Student: The target is the FDX-ACB domain of the Pseudomonas aeruginosa phenylalanine--tRNA ligase beta subunit.

Target sequence: SRFPEVRRDLALLVDQDVPAQDILTQIRAAAGEWLTDLRLFDVYHGKGIDPHRKSLAVGLTWQHPSRTLNDDEVNSTTQNIVTSLEERFNATLR

Starting minibinder: GRVERAKRDLIDVIDEIYLSKRFEKYEDDEVRAHIYEDPEGGSVVAEIKDEDGEVLFVISVDVRSGSVRVIDDEGINMFSSKEKAMEWLRSLR

In silico complex, binder last:
Amino acid sequence: SRFPEVRRDLALLVDQDVPAQDILTQIRAAAGEWLTDLRLFDVYHGKGIDPHRKSLAVGLTWQHPSRTLNDDEVNSTTQNIVTSLEERFNATLR
Amino acid sequence: GRVERAKRDLIDVIDEIYLSKRFEKYEDDEVRAHIYEDPEGGSVVAEIKDEDGEVLFVISVDVRSGSVRVIDDEGINMFSSKEKAMEWLRSLR
Repeated sequence: SRFPEVRRDLALLVDQDVPAQDILTQIRAAAGEWLTDLRLFDVYHGKGIDPHRKSLAVGLTWQHPSRTLNDDEVNSTTQNIVTSLEERFNATLR
Repeated sequence: GRVERAKRDLIDVIDEIYLSKRFEKYEDDEVRAHIYEDPEGGSVVAEIKDEDGEVLFVISVDVRSGSVRVIDDEGINMFSSKEKAMEWLRSLR
């Protein structure tokens, strides 16, 4: 595609015993058909976070094959992703 | 693809390391795993470091073979698959 990519980074607090793969699987399920890349690039444990939790830094990239995605549609999709993670995993957006 | 499988395997191994006895001595530390691709070496890699930048673990998954290497303060541990690496880590719980 020659149309612009849209990128969002999320920082998600999840319980340490929740597999990060389960989080990524749910994100991909909720991110819509134009998600082109999903990447876990950082896992943090320590100060500023509940000791039973970890912070997952996730990068999402969308690109439509024939038009420009606008920020409103990507923001709505992102909110749906976050809501689903909160409901299924008790995750918290940082 | 093979890169995506290797990334999934790497992520699973990282989670298992945090649950293992090999991580127990660092449980009070600030610890960050940084995940990246090494296309020259044909692998996906994670470096787990403390806040001073000291490398506590290096994990790599070979994109072609799926073999896993876990390097810690006791040495180099090599496995033919993610499943064998996971079995080893779980035995250390």

All structures and changes in binding here are predictions, not measurements.

Binder Asp15, in helix 1, forms a salt bridge with target Lys54 and hydrogen-bonds to the backbone of target Ala20, while binder Tyr18 rests against target Gln16 and Val43. Is Asp15Phe with Tyr18Asn likely to make the binder stickier?

Tutor: No, likely far less sticky, with no reliable bound arrangement. Losing aspartate's polar bonds may matter, but either swap could be responsible.

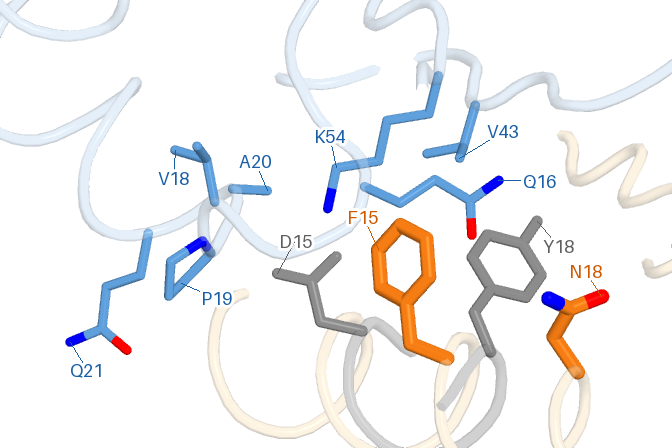
Asp15Phe and Tyr18Asn (old side chains gray, new orange), with target residues including Gln16, Ala20, Val43 and Lys54 in blue. In every panel, a dashed line is a polar contact in that particular model; the text counts only contacts that most of the models share.

Student: Binder His34, in strand 1, grazes target Phe41, and binder loop residue Gly41 has no lasting contact. Does His34Lys with Gly41Ala weaken the interaction?

Tutor: No, the predicted interaction tightens slightly, and both swaps carry forward. Lys34 forms a salt bridge with target Asp42 while Ala41 stays unengaged, though their effects aren't separated.

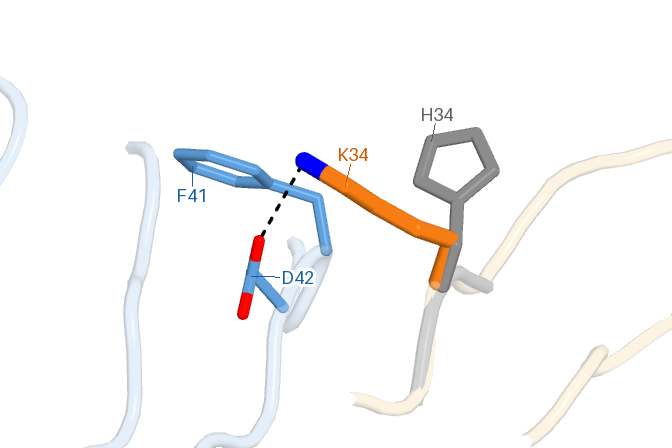
His34Lys beside target Phe41 and Asp42.

Student: Binder Ile11, in helix 1, touches target Ala20 and Leu40, and binder loop residue Glu30 meets target Tyr44, Gly46 and Lys47. Does the Ile11Leu, Glu30His variant bind more tightly than the best design so far?

Tutor: No, far less tightly in the prediction. No dependable placement emerges, so contacts can't identify the cause.

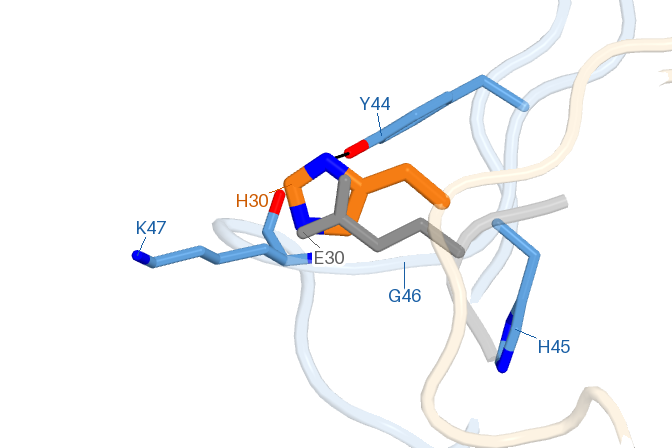
Glu30His beside target Tyr44, His45, Gly46 and Lys47.

Student: Binder loop residue Glu27 has no stable target partner. Is Glu27Pro likely to make the binder stickier?

Tutor: No, likely less sticky. Pro27 finds no partner either, and despite gains elsewhere, binder Ile35 loses its backbone hydrogen bond with target Phe41. A stiffer loop may disturb the strand pairing.

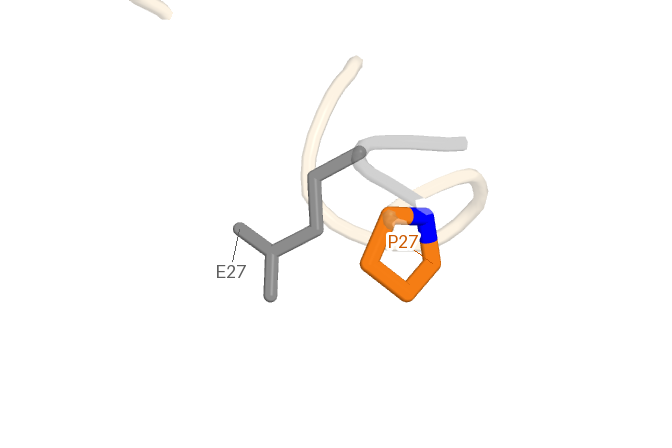
Glu27Pro, with no target residue near enough to draw.

Student: Binder Asp15 touches target Pro19 besides bonding to Ala20 and Lys54. Does Asp15Ile weaken the interaction?

Tutor: Yes, it greatly weakens the predicted interaction, leaving no convincing complex. Isoleucine's side chain offers neither charge nor hydrogen bonding, which suggests those bonds anchor the helix.

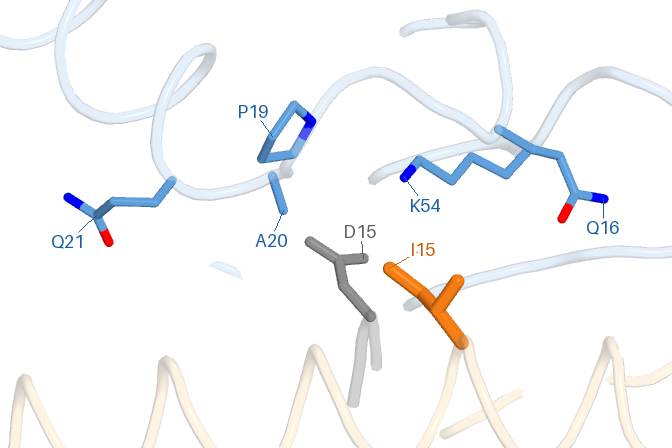
Asp15Ile near target Pro19, Ala20 and Lys54.

Student: Binder Glu4, in helix 1, lies near the similarly charged target Asp37. Binder Ile35, in strand 1, touches target Leu40 and Phe41, pairing with the latter's backbone. Does the Glu4Trp, Ile35Leu variant bind more tightly?

Tutor: No, it is predicted to bind far less tightly. Trp4 reaches target Arg28, but Leu35 loses the Leu40 contact and the backbone bond. Isoleucine's branching may suit this strand better, though Trp4 could share the blame.

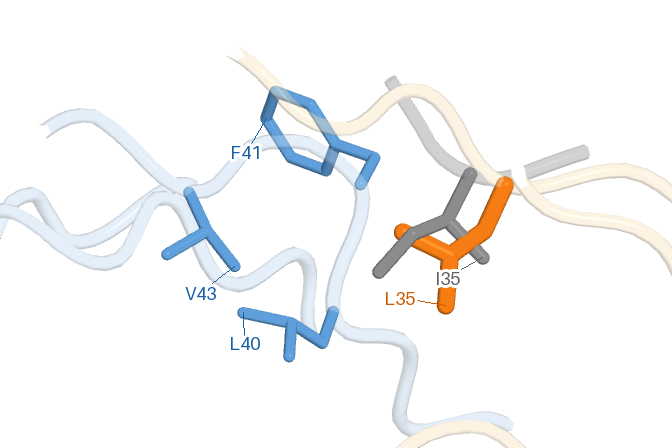
Ile35Leu beside target Leu40, Phe41 and Val43.

Student: Binder Ala33, in strand 1, pairs backbones with target Val43, and binder Asp15 holds target Ala20 and Lys54. Is Asp15Phe with Ala33Tyr likely to make the binder stickier?

Tutor: No, likely far less sticky, with no trustworthy placement. That fits the other losses of Asp15, although tyrosine's bulk may also hurt.

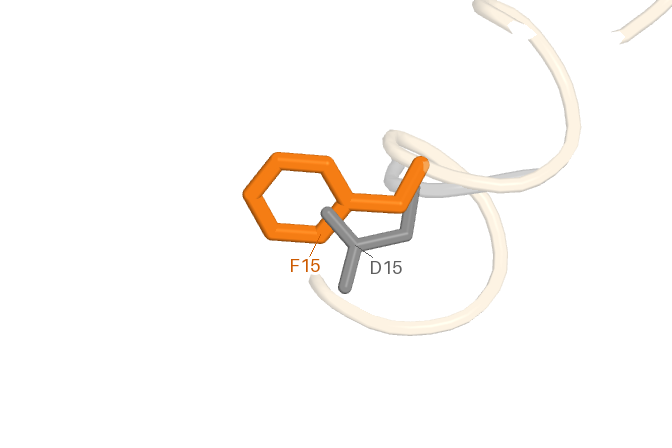
Asp15Phe, with the old binder overlaid on the new pose and no target residue near enough to draw.

Student: Does Ala33Lys alone, at that backbone pairing with target Val43, weaken the interaction?

Tutor: Yes, predicted binding weakens greatly, and the binder's position becomes uncertain. A long, charged side chain may not fit where the strands meet.

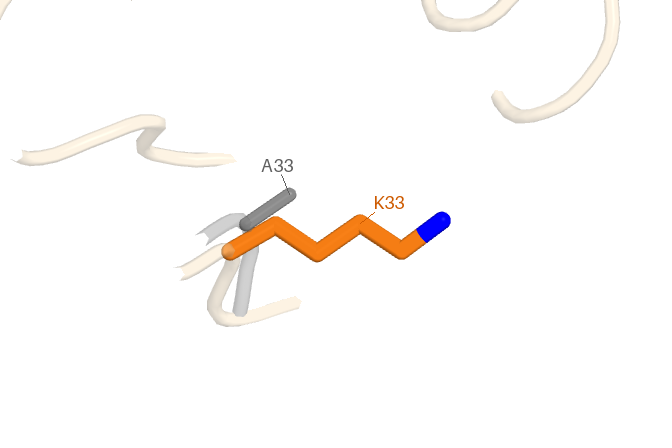
Ala33Lys, with the old binder overlaid on the new pose and no target residue near enough to draw.

Student: Binder Arg5, in helix 1, has no regular contact, while binder Lys34 pairs with target Asp42. Does the Arg5Glu, Lys34Val variant bind more tightly?

Tutor: No, less tightly as modelled. Glu5 stays unengaged, and Val34 only brushes target Phe41. Removing positive charge near Asp42 may contribute, but neither swap is isolated.

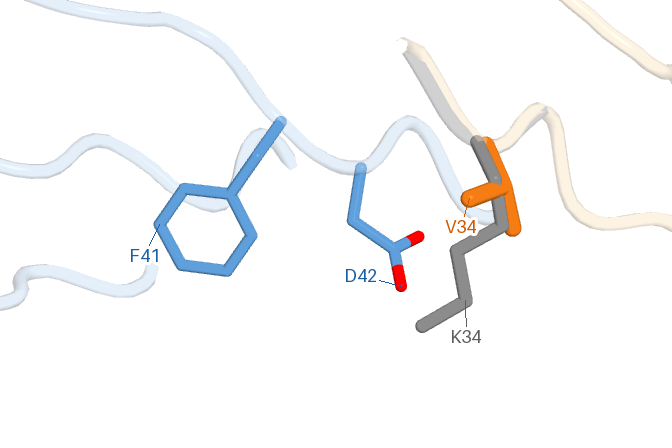
Lys34Val beside target Phe41 and Asp42.

Student: Binder Lys34 and Ile35 together contact target Leu40, Phe41 and Asp42. Is Lys34Tyr with Ile35Trp likely to make the binder stickier?

Tutor: No, likely less sticky. Trp35 spreads across target Leu40 through Val43 and hydrogen-bonds to Leu40's backbone, but the Phe41 backbone pairing and Asp42 salt bridge disappear. Broader contact apparently doesn't compensate.

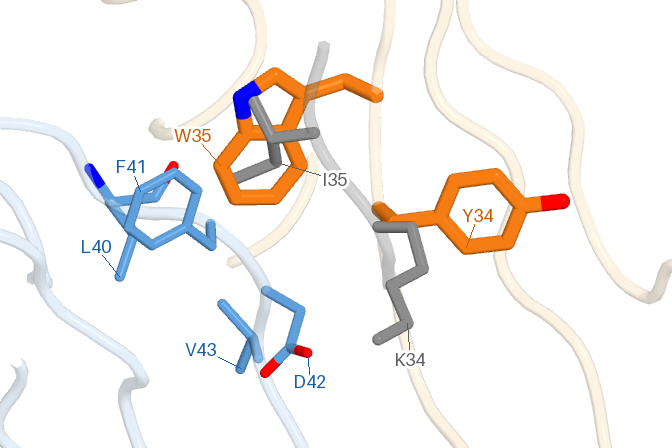
Lys34Tyr and Ile35Trp along target Leu40 through Val43.

Student: Does Lys34Arg, at the binder's salt bridge to target Asp42, weaken the interaction?

Tutor: No, the predicted interaction is essentially unaffected, and Lys34 stays. Arg34 only skims target Phe41 and Asp42, so the bridge seems dispensable. Nearby positive charge may suffice, or a new bridge from binder Glu51 to target Lys47 may help.

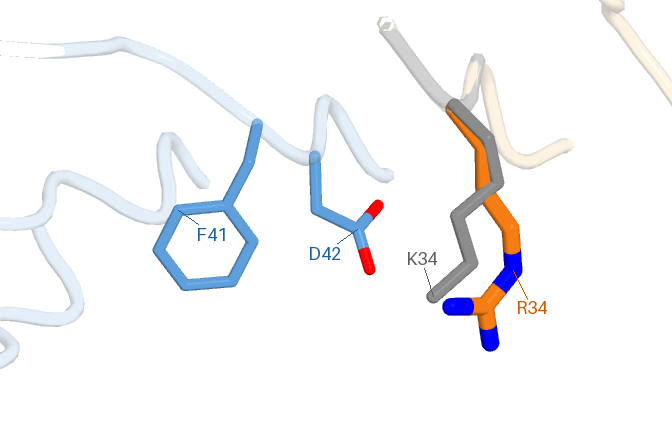
Lys34Arg beside target Phe41 and Asp42.

Student: In the best design so far, binder Tyr18 leans on target His45. Does the Tyr18Phe variant bind more tightly?

Tutor: Yes, more tightly by prediction, so it is kept. Phe18 touches target Val43 as well as His45. Without the hydroxyl, the ring probably settles better against nonpolar valine.

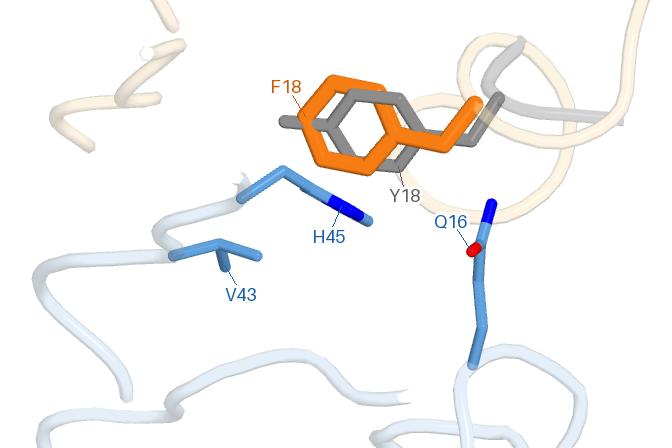
Tyr18Phe near target Gln16, Val43 and His45.

Student: Binder Phe18 now has those contacts, while binder Asp62, in strand 3, has none that persist. Is Phe18Tyr with Asp62Asn likely to make the binder stickier?

Tutor: No, likely less sticky. Tyr18 keeps target Val43 and bonds through its backbone to target Gln16, but loses His45. Asn62 stays unengaged. This fits a preference for phenylalanine without excluding an effect of Asn62.

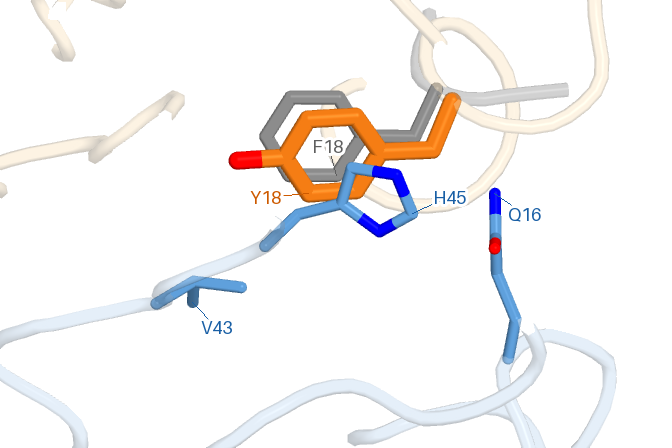
Phe18Tyr near target Gln16, Val43 and His45.

Student: Binder Arg8, in helix 1, lies against target Gln21 and hydrogen-bonds to it through its own backbone. Does Arg8Ile weaken the interaction?

Tutor: Yes, it weakens the computed interaction. Ile8 still touches Gln21 but loses the bond, perhaps because the branched side chain shifts the helix.

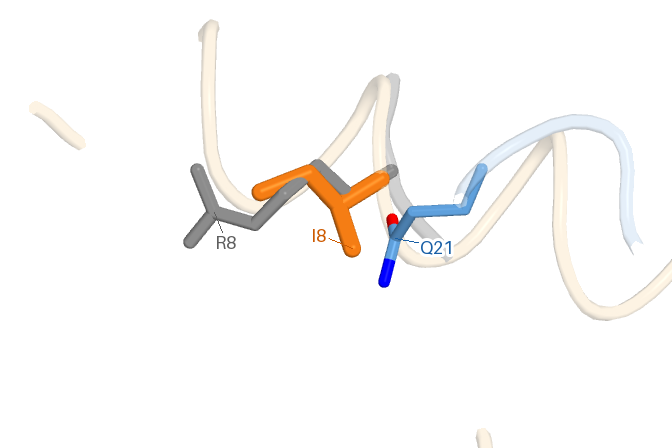
Arg8Ile beside target Gln21.

Student: Neither binder Glu27 in its loop nor binder Phe57 in strand 3 consistently touches the target. Does the Glu27Pro, Phe57Lys variant bind more tightly?

Tutor: Yes, it is expected to, and both swaps are kept. Pro27's backbone hydrogen-bonds to target His45, which binder Lys21 now touches too, and binder Phe18 reaches target Tyr44. Lys57 has no lasting contact. Since Glu27Pro alone hurt earlier, its effect may depend on Lys57 or Phe18; the contacts don't settle which.

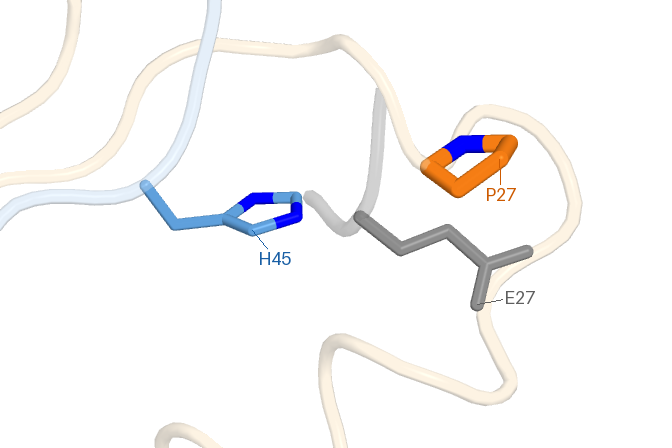
Glu27Pro beside target His45.

Student: Binder Ile11 sits against target Ala20 and Leu40. Is Ile11Arg likely to make the binder stickier?

Tutor: No, likely unchanged, so Ile11 stays. Arg11 touches target Leu24 and Leu40 and hydrogen-bonds to target Gln21, while binder Arg8 loses its bond there. Gains and losses may cancel.

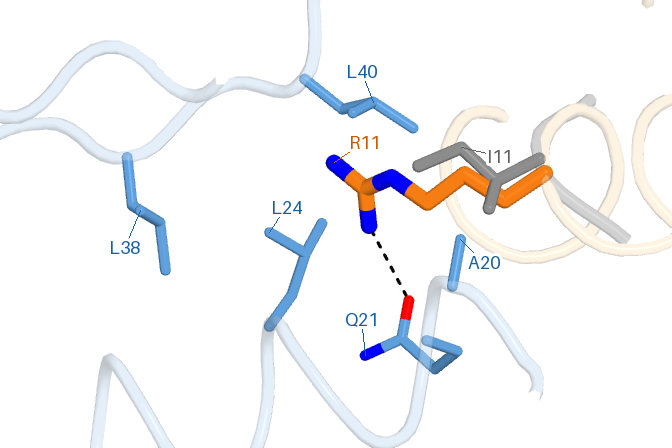
Ile11Arg among target Ala20, Gln21, Leu24 and Leu40.

Student: Which design is best overall?

Tutor: The one carrying Tyr18Phe, Glu27Pro, His34Lys, Gly41Ala and Phe57Lys. It is predicted to bind far better than the start, with a confidently modelled interface.

Its sequence: GRVERAKRDLIDVIDEIFLSKRFEKYPDDEVRAKIYEDPEAGSVVAEIKDEDGEVLKVISVDVRSGSVRVIDDEGINMFSSKEKAMEWLRSLR

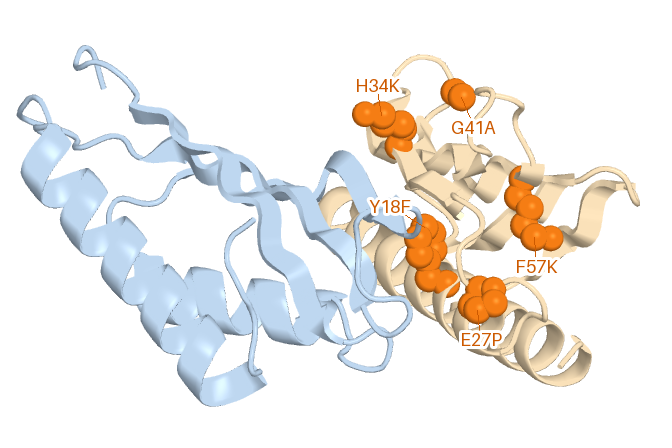
The final complex, with the target pale blue, the binder pale orange and side chains that differ from the start as orange spheres.

Student: What does this target want from a binder?

Tutor: The predictions favor a strand pairing binder Val31, Ala33 and Ile35 with the backbones of target His45, Val43 and Phe41. That strand seems best with a small side chain at 33, isoleucine at 35, and positive residues at 32 and 34 near target Asp42.

On the binder's helix, they favor Asp15 for target Ala20 and Lys54, Phe18 against target Val43 through His45, and Arg8 beside target Gln21. Binder position 11 accepts isoleucine or arginine against target Leu40. In the binder's loop, Glu30 meets target Tyr44, Gly46 and Lys47, while Pro27 is supported only alongside Phe18 and Lys57.

They argue against hydrophobic replacements for binder Asp15, large side chains at 33, and extra contact bought at the cost of backbone pairing.